The target is the pEK499-p136 HEPN domain-containing protein from Acetobacter nitrogenifigens.

Target sequence: MADAYPNAKGRALIFPRAMCLMTAVDLLAKMYDGKDEDKRAGDRFKDFIKFALPTEIYGEDIGATIYEFRNALHHSYQMPVPKSNGKGMQRFFSLIYEVDNHKVSTDLGSKILINFPALHKACEVGFESFKKRLETTNLLSTRQGFEEMFSKYGWMSIG

Starting minibinder: SPPSLKFKFPPADDDDEDADEIIEEAAEFLEQLMEEAPDGEDIPELVEAAAANFLRRLAKKRGVVDNVDEAIIKFLEALLRLIR

This is the structural model for those sequences.
């Protein structure tokens, strides 16, 4: 919470914005995978990130880190990092807002910082990679799967 | 489980709608969502429901399924721009 600003709408709402951002990546991953299968949610998320983000800029493990952050957002406001091999005390993600910091994540040992502007930029890069993929790929099966996935919202009087 | 009913979408069947109006409504919905929804696990379902609503409305404009990619891309572009 070090970078939350009480008087800025966007900065004061950083947690809902991060959730929306992760949902945008969830949607991109579904379209990239071509299926909405619950068993593949984590794998398709990480597969999309591996396709979409250059590893020389973001690192080999960035997809796993972002996916763990996405899950931590849904778990609690404390945002727990999954423990590895019982390595001591529980660590937590901390969502920060540092415009000049281009690293998506910074591991401080006791916590992992996730920098929202850098995360948002990474998602924009992924979106552009996806659009470029569309120029060369027939996504008819993705469109049909996407429509089936959203049929469950018909009872909300959406369409 | 069903999404929260506090966020309601406009009717999808207005014959005079154009794509720009539909995208503008998506942006307004996302702005409202960001202002009101800090505590729920409803955000992913609401964003997906909004995408479905706008997809169905764009697809109904003369039954052109080929507009689905454009609708999805415009929705995600609006989402990413608004989240900044």
């Amino acid at each position: 919470m070090a970078d939350a600003y009480p008087n800025a709408k966007g900065r004061a709402l950083i947690f809902p914005r991060a959730m929306c951002l992760m949902t945008a990546v969830d949607l991109l991953a579904k379209m990239y995978d071509g299926k909405d299968e619950d068993k593949r949610a984590g794998d398709r998320f990480k597969d999309f990130i591996k396709f979409a983000l250059p590893t020389e800029i973001y690192g080999e493990d960035i997809g796993a880190t972002i996916y763990e952050f996405r899950n931590a957002l849904h778990h609690s406001y404390q945002m727990p990092v999954p423990k590895s091999n019982g390595k001591g005390m529980q660590r937590f993600f901390s969502l920060i807002y540092e415009v000049d910091n281009h690293k998506v994540s910074t591991d401080l040992g006791s916590k992992i910082l996730i920098n929202f502007p850098a995360l948002h930029k990474a998602c924009e890069v992924g979106f552009e990679s996806f659009k470029k993929r569309l120029e060369t790929t027939n996504l008819l099966s993705t469109r049909q799967g996407f429509e089936e996935m959203f049929s469950k919202y018909g009872w909300m009087s959406i369409g | 489980s069903p999404p929260s009913l506090k966020f309601k979408f406009p009717p999808a069947d207005d014959d005079d709608e154009d794509a720009d109006e539909i995208i503008e409504e998506a942006a307004e919905f996302l702005e409202q969502l960001m202002e009101e929804a800090p505590d729920g696990e409803d955000i992913p379902e609401l964003v997906e429901a909004a995408a479905a609503n706008f997809l169905r409305r764009l697809a109904k404009k003369r039954g052109v399924v080929d507009n689905v990619d454009e609708a999805i891309i415009k929705f995600l572009e609006a989402l990413l721009r608004l989240i900044r």

Every structure and binding outcome here comes from computation, not from experiment.

## Leu76→Phe

The binder's Leu76, in helix 3, rests against the target's Ala24, Leu27, Leu28 and Phe127. Once Leu76→Phe is adopted, the binder is predicted to bind more tightly, and this becomes the best design so far.

The ring keeps those partners and also reaches the target's Met31, so it probably fills this hydrophobic pocket more completely. Nearby, the binder's Glu77 gains a salt bridge to the target's Lys131.

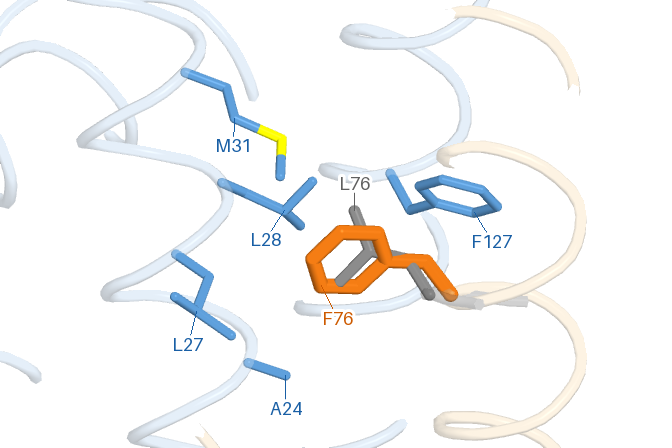
Leu76→Phe, with the old side chain in gray, the new one in orange, and the target's Ala24, Leu27, Leu28, Met31 and Phe127 in blue. Only one of the repeated predictions is pictured each time, with dashes for its possible hydrogen bonds; a bond that most other predictions lack is treated as absent in the text.

## Ile83→Thr

Near the end of helix 3, Ile83 touches the target's Arg17, Cys20, Leu21, Phe116 and His120, and its backbone hydrogen-bonds to Arg17. The Ile83→Thr variant is a stronger predicted binder than the best design so far, and the change stays.

Threonine gives up most of that packing but holds on to Arg17 and adds a hydrogen bond to His120. A small polar side chain may suit this partly polar site better.

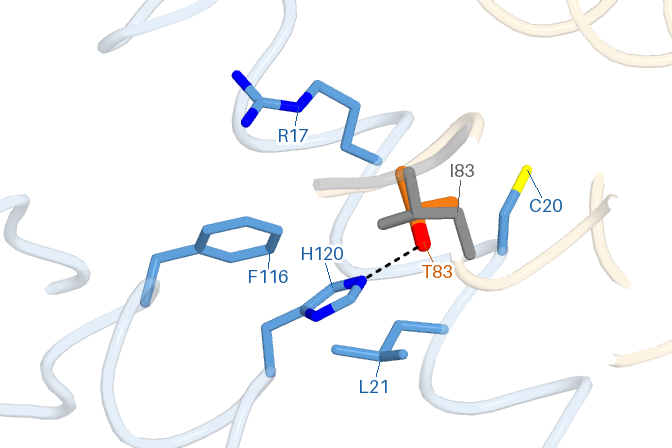
Ile83→Thr beside the target's Arg17, Cys20, Leu21, Phe116 and His120.

## Glu48→Phe + Phe76→Pro

Glu48, in helix 2, forms a salt bridge with the target's Lys30 and a hydrogen bond with its Tyr153, while Phe76 occupies the hydrophobic pocket. If Glu48→Phe + Phe76→Pro is made, the binder is expected to bind far worse, so the pair is dropped.

No reliable binding arrangement emerges. Phenylalanine cannot replace glutamate's polar bonds, and proline both removes the ring and tends to break helices. Either could be responsible.

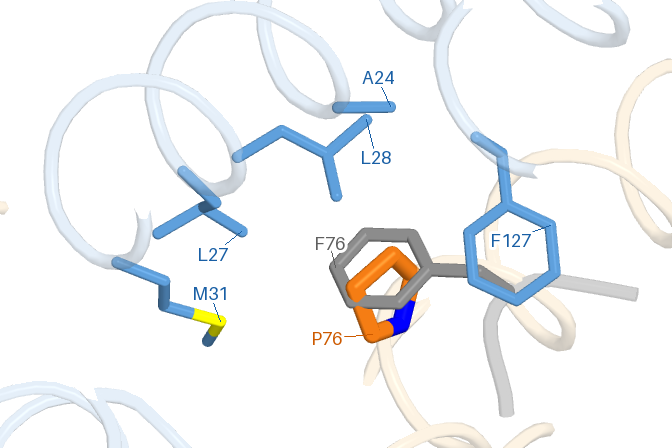
Phe76→Pro with the target's Ala24, Leu27, Leu28, Met31 and Phe127.

## Ile43→Leu + Ala51→Val

In helix 2, Ile43 lies against the target's Pro16, Met19 and Cys20, and Ala51 grazes its Leu27. With Ile43→Leu + Ala51→Val in place, modelled binding is looser, and neither change is kept.

Val51 now presses on Leu27, but Leu43 loses Cys20. The altered shape at 43 or the added bulk at 51 may spoil a close fit.

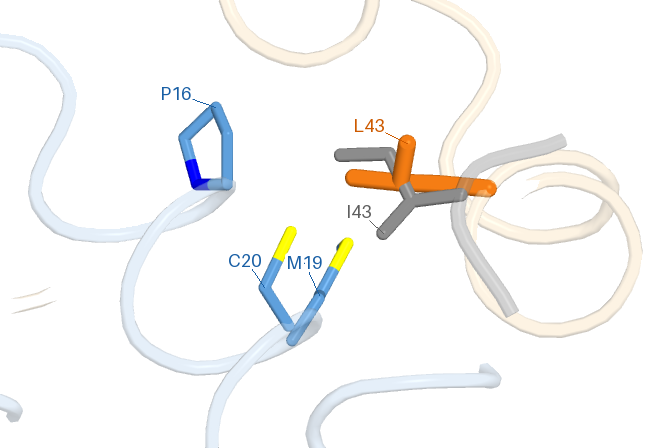
Ile43→Leu near the target's Pro16, Met19 and Cys20.

## Val65→Asp

The binder's Val65, in helix 3, has no lasting contact with the target. The Val65→Asp variant is predicted to bind much like the best design so far and is set aside.

The aspartate only brushes the target's Arg143. Opposite charges attract, but these form no salt bridge, which may be why nothing is gained.

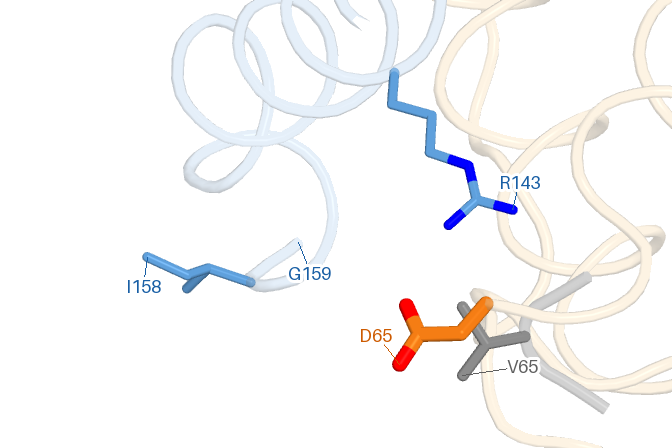
Val65→Asp with the target's Arg143, Ile158 and Gly159.

## Val68→Thr + Leu80→Lys

In helix 3, Val68 touches the target's Phe146. Leu80 leans on its His120 and Phe127, with a backbone hydrogen bond to His120. If Val68→Thr + Leu80→Lys is made, predicted binding is far worse, and both are discarded.

The binder sits differently on the target. Thr68 hydrogen-bonds to the target's Glu147, while Lys80 finds no stable partner. Placing a charge against a hydrophobic surface is a plausible cause, though the lysine is not tested alone.

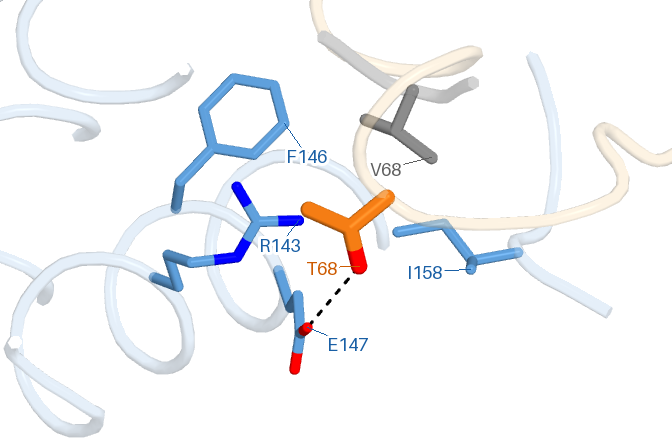
Val68→Thr among the target's Arg143, Phe146, Glu147 and Ile158.

## Val47→Trp

Val47, in helix 2, sits against the target's Cys20 and Thr23. Once Val47→Trp is adopted, the binder is expected to bind much more loosely, so valine stays.

Tryptophan finds no new partners, and the binder's neighboring Ile43 loses the target's Pro16. The likely trouble is a large ring wedged where the helices leave room for only a small side chain.

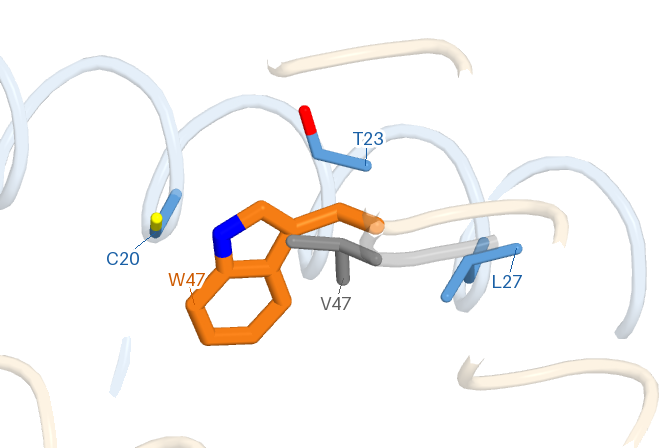
Val47→Trp against the target's Cys20, Thr23 and Leu27.

## Ile43→Tyr + Asp69→Ala

Ile43 contacts the target's Pro16, Met19 and Cys20. Asp69, in helix 3, touches its Leu134 and forms a salt bridge with its Arg143. The Ile43→Tyr + Asp69→Ala variant is a far weaker predicted binder than the best design so far and goes no further.

Tyr43 keeps the same partners, although the binder's Met34 loses Cys20, and Ala69 hardly reaches the target. Crowding by tyrosine, the missing salt bridge, or both could explain the drop.

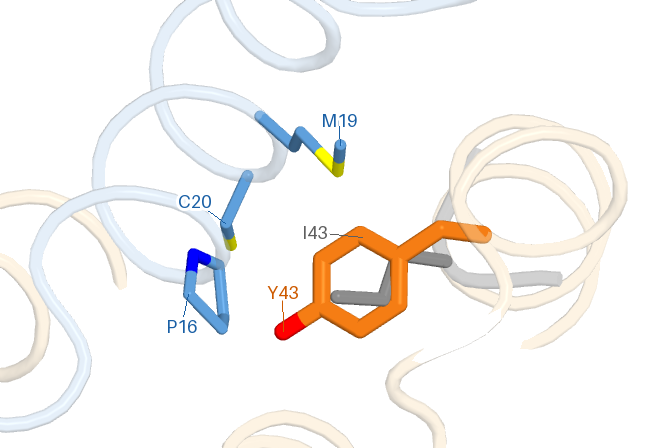
Ile43→Tyr beside the target's Pro16, Met19 and Cys20.

## Arg56→Trp + Thr83→Asp

Arg56, in helix 2, skims the target's Gly154 and Met156, while Thr83 hydrogen-bonds to its Arg17 and His120. If Arg56→Trp + Thr83→Asp is made, the binder is predicted to bind far worse, and the pair is rejected.

The variant has no dependable placement on the target. Tryptophan may be too bulky, or charged aspartate a poor substitute for neutral threonine, but there are no contacts to judge by.

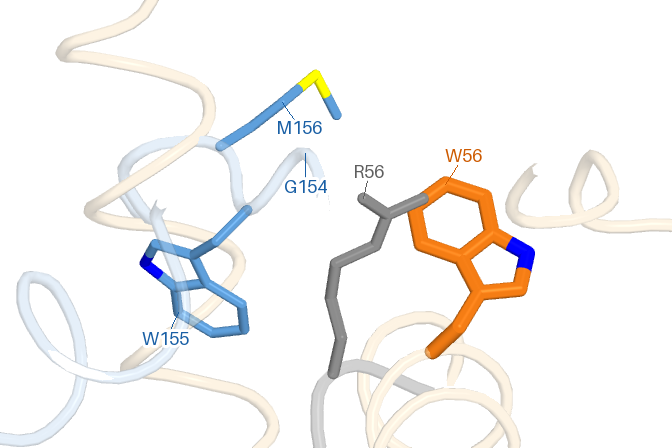
Arg56→Trp, with the variant laid onto the earlier design's pose, near the target's Gly154, Trp155 and Met156.

## Leu55→Ile + Ala78→Lys

Leu55, in helix 2, meets the target's Phe146, whereas Ala78, in helix 3, makes no regular contact. With Leu55→Ile + Ala78→Lys adopted, computed binding is tighter, giving a new best design so far.

Ile55 still meets Phe146, and Lys78 stays clear of the target. The binder's Pro38 and Asp39 even lose backbone hydrogen bonds to the target's Tyr77. The contacts don't explain the gain, and neither change can be credited alone.

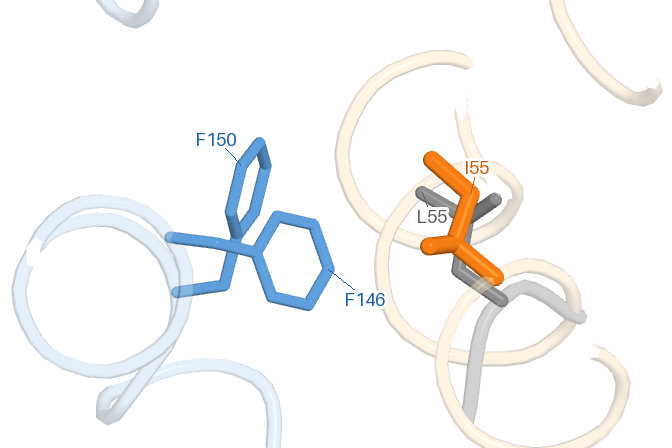
Leu55→Ile next to the target's Phe146 and Phe150.

## Leu82→Trp

The binder's Leu82, late in helix 3, makes a backbone hydrogen bond to the target's Lys9. The Leu82→Trp variant is predicted to be much weaker than the best design so far, so leucine remains.

Trp82 loses that bond and forms no consistent contact in its place. Its bulk may keep the target's loop from settling against the helix.

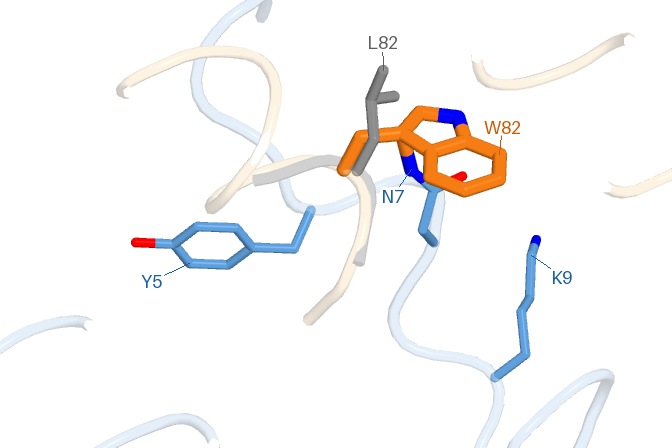
Leu82→Trp with the target's Tyr5, Asn7 and Lys9.

## Asn53→Lys

Asn53, in helix 2, lightly brushes the target's Trp155 and Met156. If Asn53→Lys is made, the binder is expected to bind about equally well, and the change is not kept.

Lysine makes no persistent contact, which suggests that the asparagine contributes little.

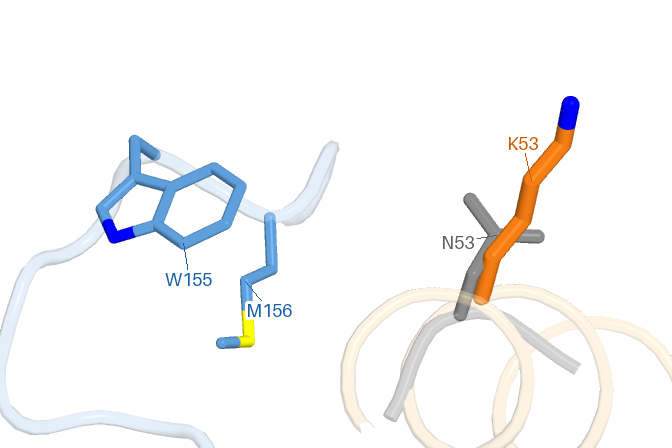
Asn53→Lys near the target's Trp155 and Met156.

## Ile73→Val

Ile73, in helix 3, lies across the target's Phe127, Lys131 and Leu134. Once Ile73→Val is adopted, modelled binding is much as before, so the design keeps isoleucine.

The shorter valine retains only Lys131. The lost packing seems dispensable, perhaps because the binder's Phe76 also covers Phe127.

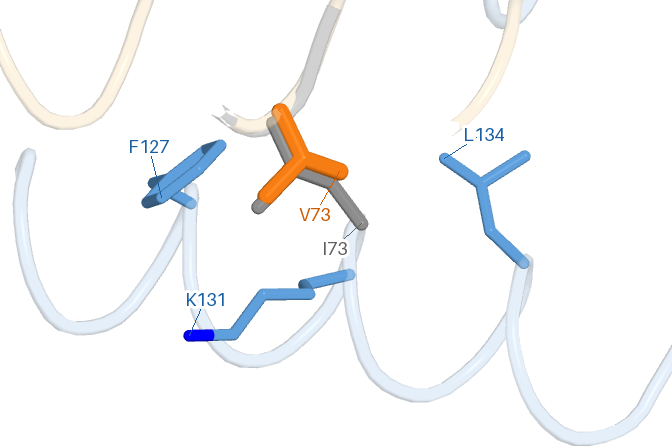
Ile73→Val against the target's Phe127, Lys131 and Leu134.

## Leu80→Phe

Leu80 rests on the target's Phe127, and its backbone bonds to the target's His120. The Leu80→Phe variant is about level with the best design so far in predicted binding and is not carried forward.

The ring preserves those interactions and extends to the target's Leu21, Leu28 and Cys123. This site apparently accepts either hydrophobic residue, and touching more of the target need not be an improvement.

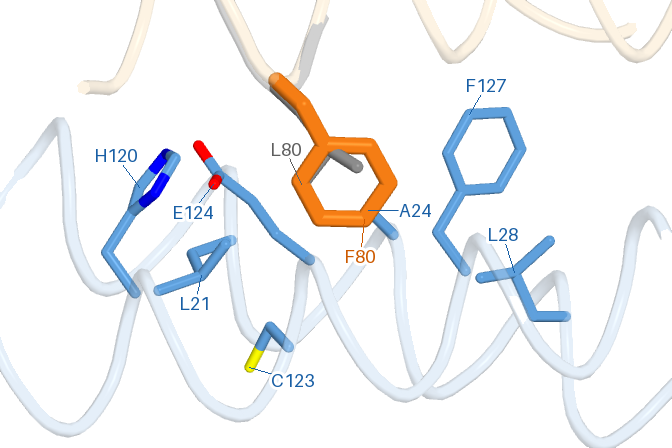
Leu80→Phe among the target's Leu21, Leu28, His120, Cys123 and Phe127.

## Ala52→Gly + Val68→Phe

Ala52, in helix 2, tucks against the target's Phe150 and Tyr153, and Val68 contacts its Arg143 and Phe146. If Ala52→Gly + Val68→Phe is made, the binder is predicted to bind worse, and both are dropped.

The binder shifts. Gly52 scarcely reaches the aromatic rings, and Phe68 trades Arg143 for the target's Leu140. Glycine may leave a gap and loosen the helix, or phenylalanine may push the binder out of place.

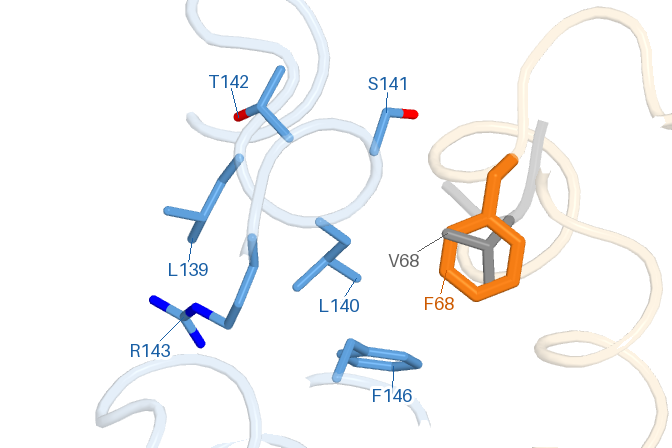
Val68→Phe with the target's Leu140, Arg143 and Phe146.

## Pro38→Ser

Pro38, in the loop before helix 2, no longer has a stable contact with the target. With Pro38→Ser in place, predicted binding is essentially unchanged, and proline is retained.

Serine doesn't engage the target either, and the loop seems not to need proline's rigidity.

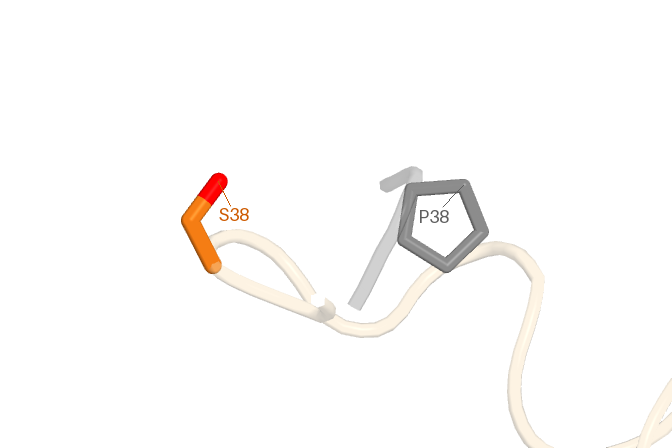
Pro38→Ser, with the old binder laid onto the new pose and no target residue close enough to draw.

## Arg84→Ser

The binder's C-terminal Arg84 forms a salt bridge with the target's Glu124 and backbone hydrogen bonds with its Arg17 and His120. The Arg84→Ser variant is expected to bind about as well as the best design so far, which stays in place.

Serine loses the salt bridge but keeps the backbone bonds, so the main chain probably matters more here than the side chain.

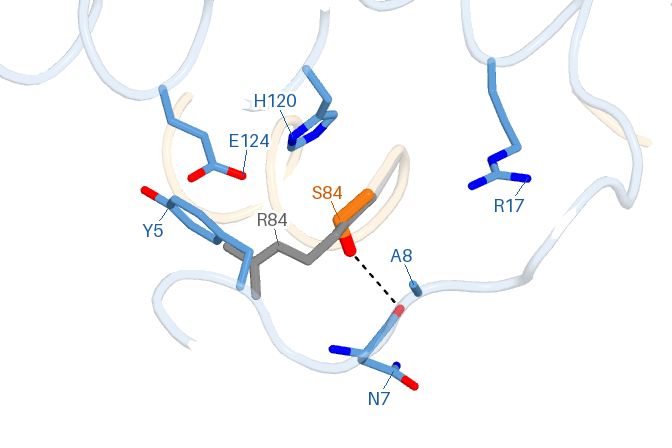
Arg84→Ser near the target's Arg17, His120 and Glu124.

## Pro44→Ala

Pro44, early in helix 2, touches the target's Met19 and His74. If Pro44→Ala is made, computed binding is about the same, and the change is left out.

Alanine only grazes the target's Thr23 and His74, suggesting that proline's packing adds little.

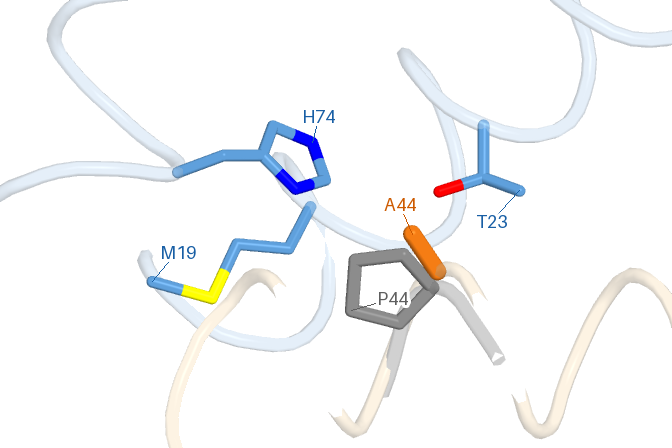
Pro44→Ala beside the target's Met19, Thr23 and His74.

## What this target wants

The best design overall carries Leu55→Ile + Leu76→Phe + Ala78→Lys + Ile83→Thr. It is predicted to bind far better than the starting design, with a confidently modelled interface.

Final sequence: SPPSLKFKFPPADDDDEDADEIIEEAAEFLEQLMEEAPDGEDIPELVEAAAANFIRRLAKKRGVVDNVDEAIIKFFEKLLRLTR

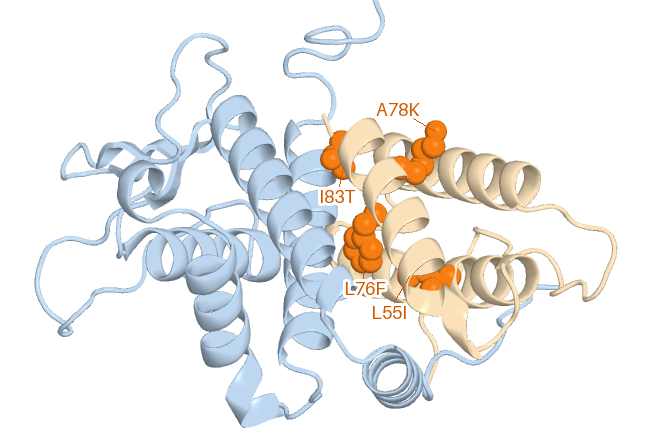
The final complex, with the target in pale blue, the binder in pale orange and the side chains that differ from the start as orange spheres.

The predictions favor a hydrophobic face on binder helices 2 and 3, edged with polar bonds. Binder position 76 does better with phenylalanine than leucine in the pocket around the target's Leu27, Met31 and Phe127. Position 80 takes either of those residues, 47 favors compact valine, and 83 favors threonine, which hydrogen-bonds to the target's His120. Ile55 and Lys78 are supported only as a pair.

The binder's Ile43, Ala52 and Val68 supply further packing, and its Glu48 pairs with the target's Lys30 and Tyr153. These and the binder's Asp69 look worth keeping, although each was changed only alongside another residue. Binder positions 38, 44, 53, 65, 73 and 84 tolerate the substitutions tried.

The predictions argue most clearly against tryptophan at binder positions 47 and 82. Less directly, they warn against proline or glycine within the contacting stretches of helix, and against a charge at position 80.